# Mutating a Nanobody Against a Bacterial Phosphatase

The target is a protein tyrosine/serine phosphatase from Paenibacillus, an enzyme of the family that removes phosphate groups from proteins. The sequence used here may be one domain of a longer protein.

Target sequence: MTHYAIDPVSRIIPYQGANNFRDMGGYETEDGRRVKYGLFFRSAELHGLTENDLLHLHTLGIRTVLDYRHEQEAALKPDPAIAGAVYECIPAFAADLPIAAAQSHTMEELLGGAQTGGFGPEMLAGFYAKLPFGNASYRRLMDLIQEPERLGLLHHCAAGKDRTGVGSALILLALGVPEETVMLDYLLTNEGLASFKAEILARIAPALDERALQGFQAIMAAKPEYLNAALDAIKERYGSYEAYFEQEYGLTAGRLDALRSYCLETI

The binder is a nanobody, a single antibody domain of 116 residues that meets its target largely through three loops, CDR1, CDR2 and CDR3. Residues are numbered sequentially along each chain.

Starting nanobody: QVQLVESGGGLVRTGGSLRLSCAASGSTRLVELLKWYRQAPGLQREWIATIIGFFLVFYASSVEGRFTGSRENEETVYLYLNNLEPEDTAVYYCEVSSLSDEDPYWGQGTQVTVSS

The site combines helices and loops on the target. Its helices offer an apolar surface that includes Ile200, Ile204, Leu208, Phe216 and Ile219, with Arg203 and Arg211 adding positive charge. Nearby loops contribute Phe93, Phe119 and the small residues Gly117 and Gly118. Glu73 and Lys77 add charge of both signs at another edge.

Structures and outcomes alike are computed, not measured in an experiment. Each candidate is compared with the baseline, the best design so far, which at first is the starting nanobody.

## 1. Thr50→Pro + Phe58→Pro + Asp101→Phe

Two mutations fall in CDR2 and one in CDR3. In the baseline, Thr50 only grazes the target's Ile204 and Leu208, Phe58 packs against target Phe216 and Ile219, and Asp101 forms a salt bridge with target Arg203.

The interaction made by the triple variant is predicted to lose strength against the baseline, which stays unchanged. The model gives no reliable placement, so new contacts cannot be read. One likely factor is that Phe101 has no charge to pair with Arg203, but the three mutations cannot be separated.

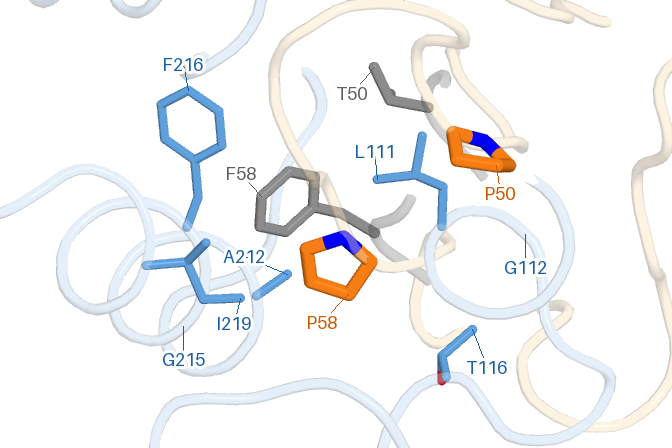
Close-up of Phe58→Pro and Thr50→Pro, with old side chains in gray, new ones in orange and target residues, including Phe216 and Ile219, in blue. In every panel, a dashed line is a polar contact in that particular model; some don't hold up in repeat predictions, and the text doesn't count them.

## 2. Tyr59→Leu

Tyr59, in CDR2, packs on the target's Gly117 and Gly118, while its backbone hydrogen-bonds to target Arg211.

With Tyr59→Leu in place, predicted binding stays level, and the baseline is kept. Leu59 still packs on Gly117, but the Arg211 bond disappears, as does a backbone bond between binder Gly65 and target Thr116. Leucine probably keeps enough apolar contact to compensate.

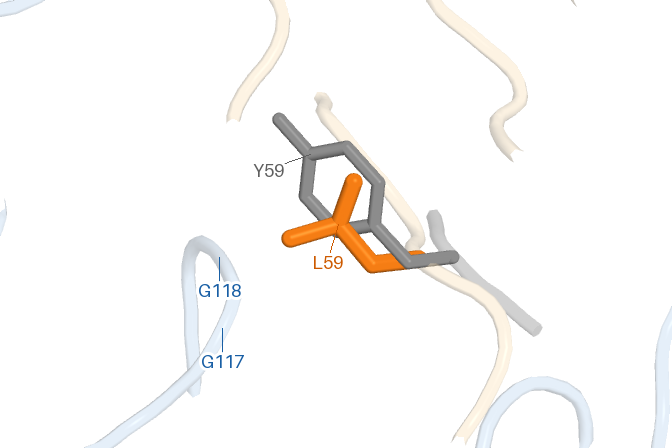
Close-up of Tyr59→Leu beside target Gly117 and Gly118.

## 3. Tyr59→Lys + Ser98→Ile

The same tyrosine now becomes lysine, and Ser98 in CDR3, which merely brushes target Arg203, becomes isoleucine.

When both mutations are introduced, the complex with the target is predicted to be weaker, so neither is carried forward. No dependable pose emerges to show where the new side chains go. A positive charge at position 59, near target Arg211, may be unfavorable, though Ser98→Ile could equally be responsible.

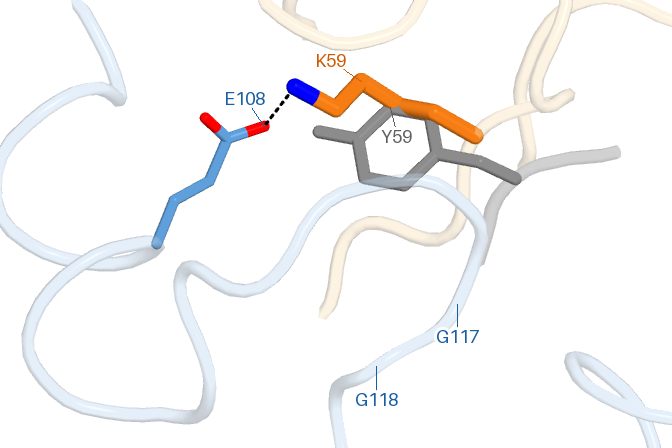
Close-up of Tyr59→Lys with target Glu108, Gly117 and Gly118.

## 4. Phe55→Pro + Phe58→Asn

Both mutations replace aromatic rings in CDR2. Phe55 packs on target Glu73 and Pro98; Phe58 covers target Phe216 and Ile219.

With this pair, the binder is predicted to rank below the baseline, which remains in place. The modelled position is too uncertain to assign new contacts. Polar asparagine is probably a poor match for the apolar surface facing position 58, but the share of each mutation is unknown.

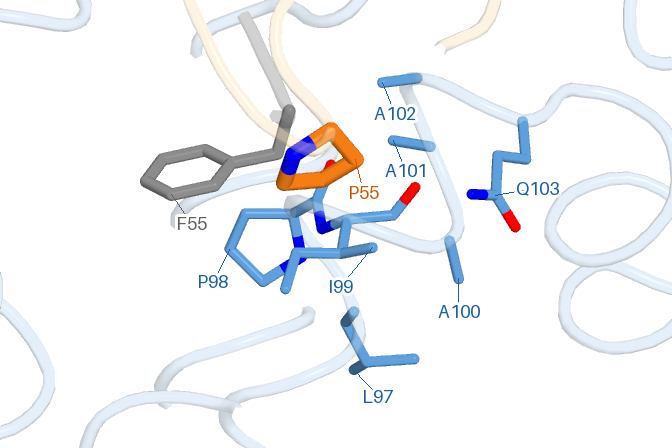
Close-up of Phe55→Pro, laid onto the earlier design's pose, with target residues from Leu97 to Gln103.

## 5. Phe55→Val + Phe58→His

The same two phenylalanines change again, with the same starting contacts: Glu73 and Pro98 for Phe55, Phe216 and Ile219 for Phe58, all on the target.

So, the double variant versus the baseline: the variant is predicted to bind more weakly, and the baseline stands. Again the pose is unsettled. Valine is smaller than phenylalanine and histidine more polar, so reduced apolar contact is a plausible cause, without showing which mutation matters more.

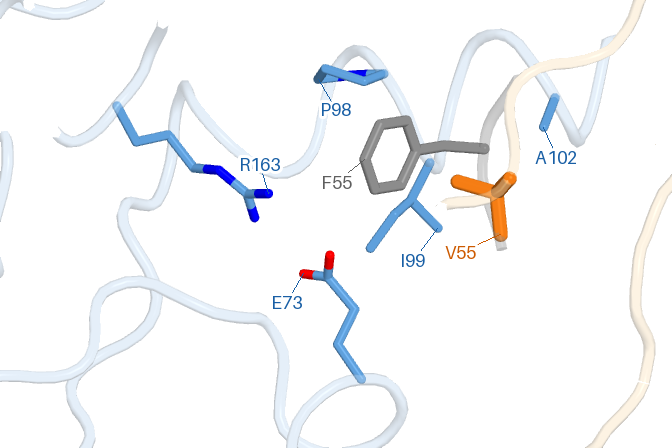
Close-up of Phe55→Val, laid onto the earlier design's pose, with target Glu73, Pro98, Ile99, Ala102 and Arg163.

## 6. Phe54→Gln

This single mutation sits next door in CDR2, where Phe54 packs on target Gln72.

Binding to the target is what is examined for the Phe54→Gln variant, and the predicted result is a loss relative to the baseline. Phe54 is retained. The variant's contacts cannot be placed with confidence, but here the effect belongs to one mutation. Glutamine lacks the aromatic, apolar surface of phenylalanine, which likely explains the loss.

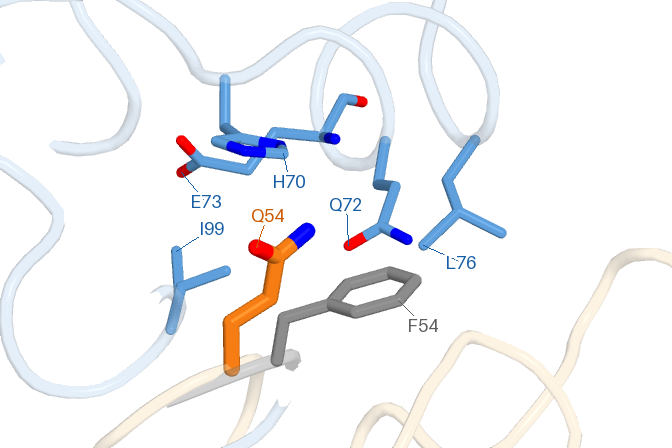
Close-up of Phe54→Gln with target His70, Gln72, Glu73, Leu76 and Ile99.

## 7. Lys35→Trp + Phe55→Trp

In CDR1, Lys35 packs on target Ala207 and its side chain hydrogen-bonds to the backbone of target Arg203. In CDR2, Phe55 still packs on target Glu73 and Pro98.

The interaction made by the double variant is predicted to gain strength over the baseline. Both tryptophans are carried forward. Trp35 spreads over target Arg203, Ile204, Ala207 and Leu208, while Trp55 moves its packing to target Phe119. The larger aromatic surface at position 35 probably helps, but the pair was tested only together.

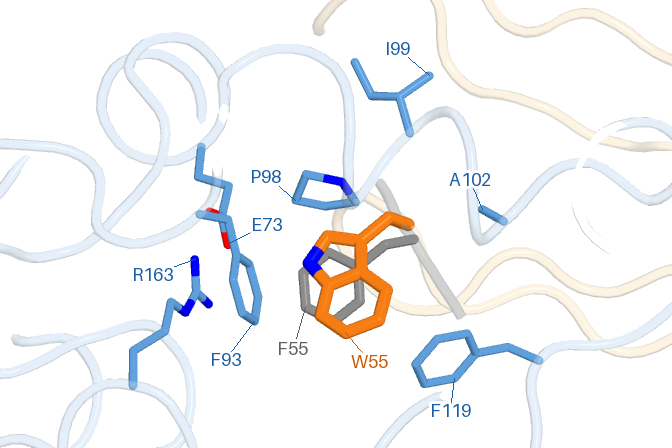
Close-up of Phe55→Trp with target Glu73, Phe93, Pro98 and Phe119 among the residues drawn.

## 8. Leu56→Pro + Tyr59→Trp

Against the new baseline, two more CDR2 positions change. Leu56 packs on target Ile219, and Tyr59 on target Gly117 and Gly118.

With both mutations in place, predicted binding falls, and neither is kept. Pro56 reaches target Met107, Phe119 and Ile219, yet Trp59 leaves the glycines and only skims Leu208 and Ala212. The whole pose shifts: binder Leu33 loses Arg203 and Trp35 loses Leu208. These losses probably outweigh the contacts gained by Pro56.

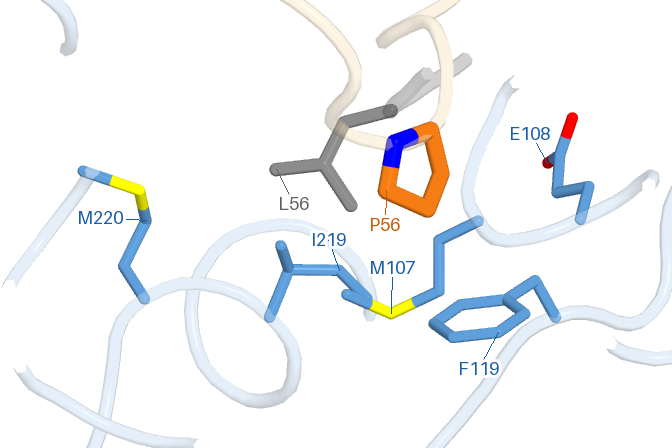
Close-up of Leu56→Pro with target Met107, Glu108, Phe119, Ile219 and Met220.

## 9. Tyr59→Leu

This mutation returns in the presence of Trp35 and Trp55. Tyr59 again packs on target Gly117 and Gly118.

When Tyr59→Leu is introduced, the complex with the target is predicted to be no different, so the baseline keeps its tyrosine. Leu59 now just grazes target Asp209, and binder Ile52 gives up Ile204. The contacts alone do not explain why so little changes.

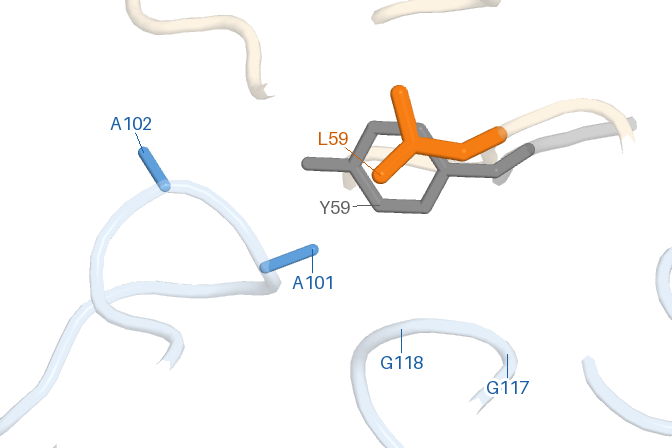
Close-up of Tyr59→Leu with target Ala101, Ala102, Gly117 and Gly118.

## 10. Leu99→Ile + Ser100→Lys + Pro104→Asp

All three mutations are in CDR3. Leu99 packs on target Phe196 and Ile200, and its backbone hydrogen-bonds to target Arg203. Ser100 also bonds to Arg203 through its backbone. Pro104 has no steady contact.

With this trio, the binder is predicted to rank above the baseline, and all three are carried forward. Ile99 packs on target Phe196, Glu199 and Ile200, Lys100 lies against Glu199, and Asp104 forms a salt bridge with Arg203. Pairing opposite charges likely contributes, though no mutation is tested alone here.

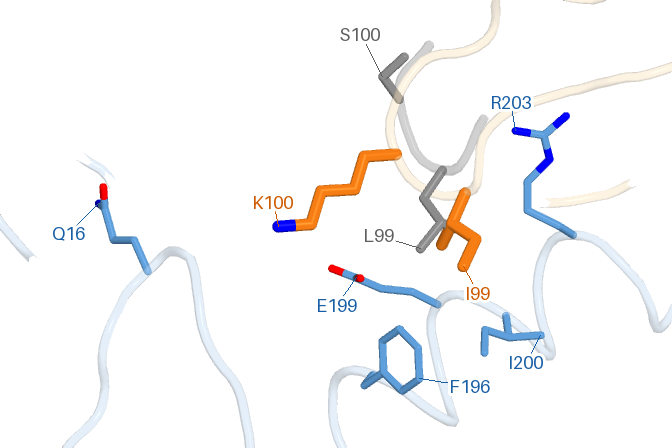
Close-up of Leu99→Ile and Ser100→Lys with target Phe196, Glu199, Ile200 and Arg203 among the residues drawn.

## 11. Leu34→Ile + Phe58→Leu + Ser98→Glu

Leu34 in CDR1 makes no lasting contact. Phe58 packs on target Leu208, Ala212, Gly215 and Phe216, and the backbone of Ser98 hydrogen-bonds to target Arg203.

So, the triple variant versus the baseline: the two are predicted to bind the same, and the baseline stays. Leu58 keeps Leu208 and Phe216, but Glu98 only touches Arg203 in passing, despite its opposite charge. In CDR1, Arg29 and Val31 gain target Leu76 as Leu30 loses it. Gains and losses may simply offset.

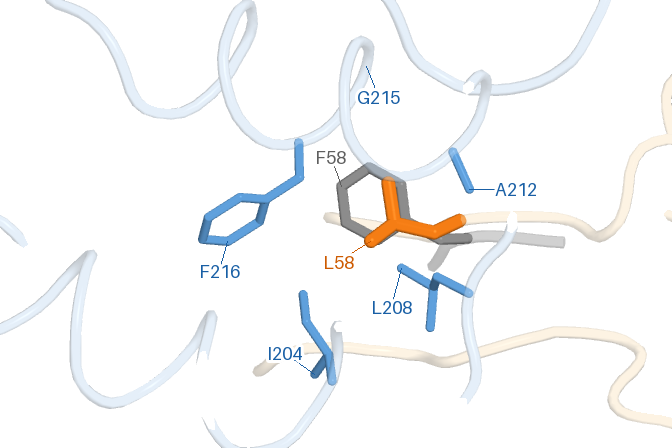
Close-up of Phe58→Leu with target Ile204, Leu208, Ala212, Gly215 and Phe216.

## 12. Ser97→Gly

Ser97, near the start of CDR3, hydrogen-bonds to target Arg203. Glycine has no side chain to offer in its place.

Binding to the target is what is examined for the Ser97→Gly variant, and the predicted result is a gain over the baseline. Gly97 is carried forward. It scarcely meets Arg203, and although binder Phe54 gains target Leu76, Trp35 loses Ala207 and Phe58 loses Leu208. The contacts do not explain the improvement.

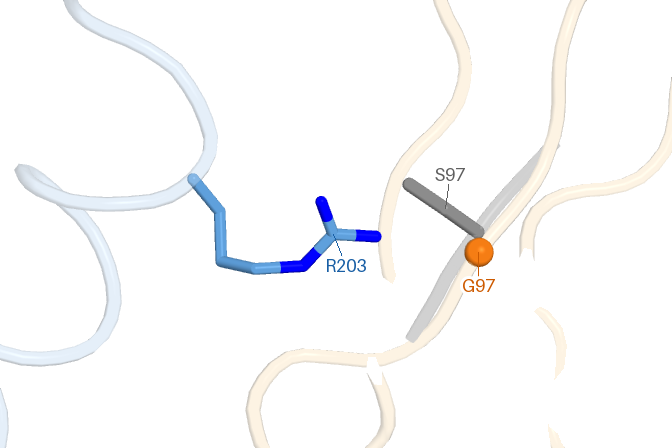
Close-up of Ser97→Gly beside target Arg203.

## 13. Asp104→Tyr

Asp104, introduced in CDR3 with candidate 10, holds a salt bridge with target Arg203.

The interaction made by the Asp104→Tyr variant is predicted to lose strength against the baseline, so Asp104 remains. Tyr104 still hydrogen-bonds to Arg203, but it carries no negative charge. Losing the charge pairing is the likely reason, and this single mutation isolates the effect of the swap.

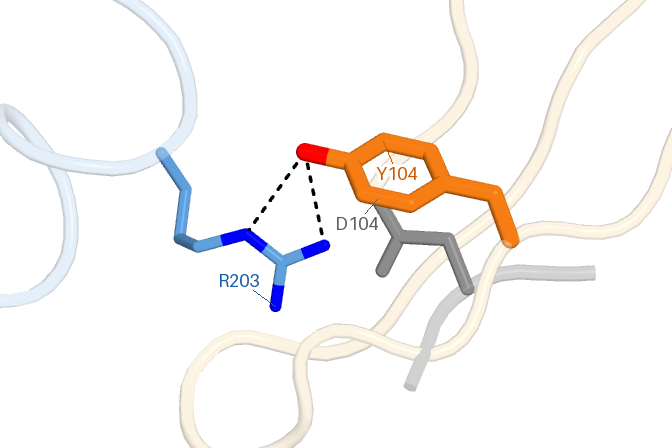
Close-up of Asp104→Tyr beside target Arg203.

## 14. Leu56→Ile + Phe58→Leu

Leu56 packs on target Ile219, and Phe58 on target Gly215 and Phe216. Both replacements remain apolar.

With the pair in place, predicted binding rises, and both mutations are carried forward. Ile56 keeps Ile219, while Leu58 packs on target Leu208 and Phe216. Binder Glu64 loses its packing on Gly117. Aliphatic side chains evidently remain compatible with this apolar patch, but such small contact changes do not fully explain the gain.

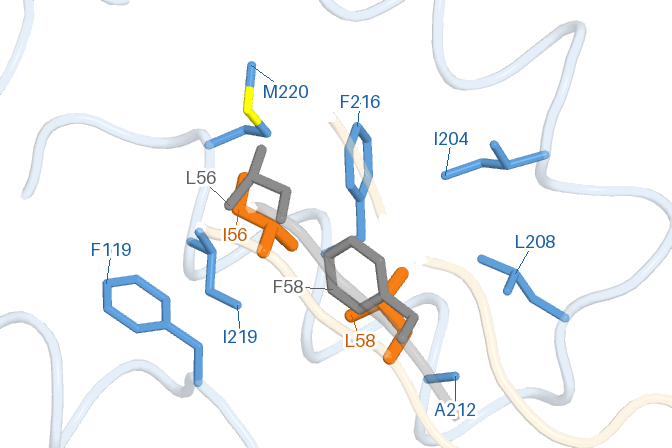
Close-up of Phe58→Leu and Leu56→Ile with target Leu208, Phe216 and Ile219 among the residues drawn.

## 15. Leu33→Met

Leu33, in CDR1, packs on target Arg203 and Ile204. Methionine is also apolar, but longer and more flexible.

When Leu33→Met is introduced, the complex with the target is predicted to be weaker, and Leu33 is kept. Met33 touches the same two residues, and binder Ile52 even gains Ile204, so the contacts do not account for the loss. The cost of ordering a more flexible side chain is one possibility.

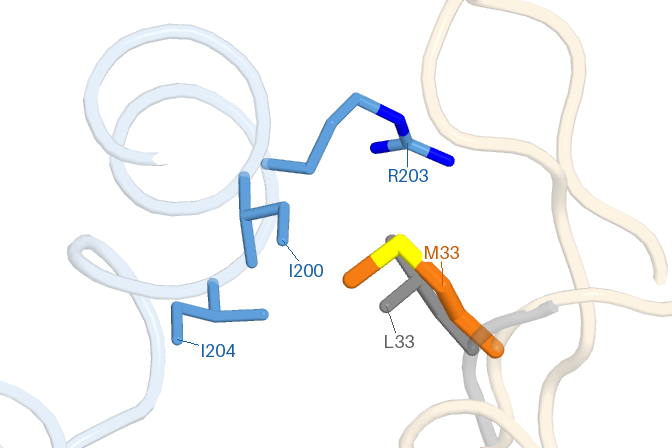
Close-up of Leu33→Met with target Ile200, Arg203 and Ile204.

## 16. Ile56→Gln + Leu58→Ile

Ile56 packs on target Ile219, and Leu58 on target Leu208 and Phe216.

With these two mutations, the binder is predicted to rank below the baseline, which is unchanged. Gln56 packs on Phe216 and Ile219, and Ile58 on Leu208, Ala212 and Phe216, so local contact persists. The pose shifts, however: Phe54 loses target Ile99, Trp55 loses Phe93 and Tyr59 loses Gly117. Polar glutamine probably suits the apolar patch poorly, but the two effects are not isolated.

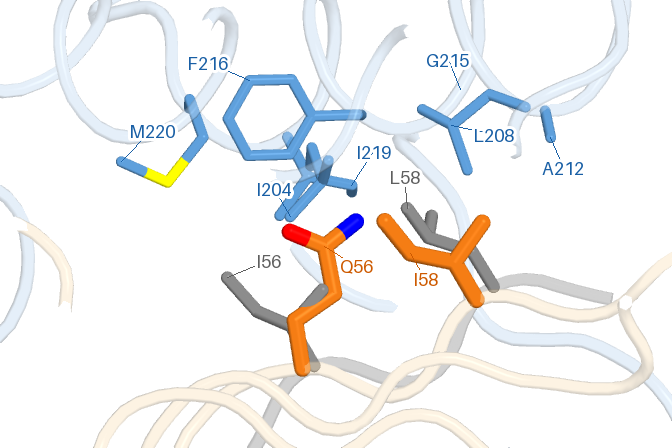
Close-up of Leu58→Ile and Ile56→Gln with target Leu208, Ala212, Phe216 and Ile219 among the residues drawn.

## 17. Leu33→Asp + Tyr59→Ser

Leu33 packs on target Arg203 and Ile204. Tyr59 packs on target Gly117 and Gly118, and its side chain hydrogen-bonds to the Gly117 backbone.

So, the double variant versus the baseline: the variant is predicted to bind far more weakly, and neither mutation is kept. Asp33 barely reaches target Lys77, and Ser59 barely reaches Leu208. The pose shifts, and binder Glu32 loses its salt bridge with Lys77. Replacing apolar Leu33 with a charged residue likely hurts, though the pair's effects remain combined.

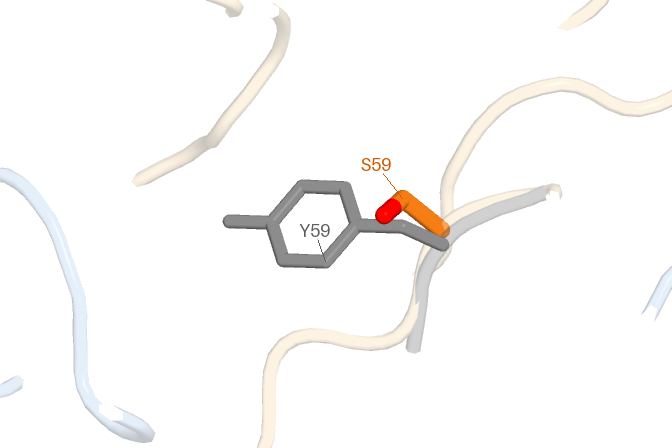
Close-up of Tyr59→Ser, with the old binder laid onto the new pose and no target residue close enough to be drawn.

## The final design

The overall best is the design from candidate 14. It carries Lys35→Trp + Phe55→Trp + Leu56→Ile + Phe58→Leu + Ser97→Gly + Leu99→Ile + Ser100→Lys + Pro104→Asp, and it is predicted to bind far better than the starting nanobody, with a confidently modelled interface.

Final nanobody: QVQLVESGGGLVRTGGSLRLSCAASGSTRLVELLWWYRQAPGLQREWIATIIGFWIVLYASSVEGRFTGSRENEETVYLYLNNLEPEDTAVYYCEVGSIKDEDDYWGQGTQVTVSS

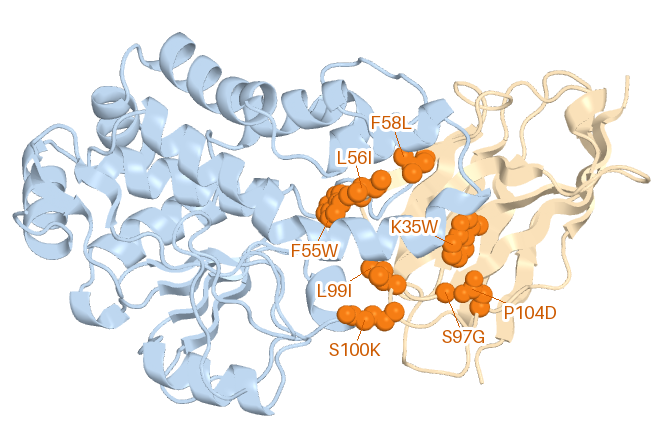
The whole final complex, with the target in pale blue, the binder in pale orange and the side chains that differ from the start as orange spheres.

## What this target wants from a binder

The predictions favor an apolar core facing the target's helices. Leu33 and Trp35 cover Arg203 and Ile204, and Leu33 is best left alone: methionine loses, and aspartate appears in a far weaker pair. In CDR2, Phe54 should stay aromatic rather than become glutamine, and Trp55 belongs to a favorable pair with Trp35. Ile56 and Leu58 suit Ile219, Leu208 and Phe216. Proline or glutamine at 56, and proline, asparagine, histidine or even isoleucine at 58, appear only in losing combinations, so their individual costs remain uncertain.

Position 59 tolerates tyrosine or leucine; lysine, tryptophan and serine occur only in weaker pairs. In CDR3, the favored set is Gly97, Ile99, Lys100 and Asp104. Ile99 packs on Phe196 and Ile200, Lys100 pairs with Glu199, and Asp104 answers Arg203 with a charge that tyrosine cannot replace. The benefit of Gly97 is predicted but unexplained.

Around this core, binder Glu32 pairs with target Lys77 and Glu64 with Arg211, contacts worth preserving although neither residue was mutated. The main things to avoid are polar or charged side chains against the apolar patch, loss of the negative charge facing Arg203, and changes that shift the whole pose for the sake of one local contact.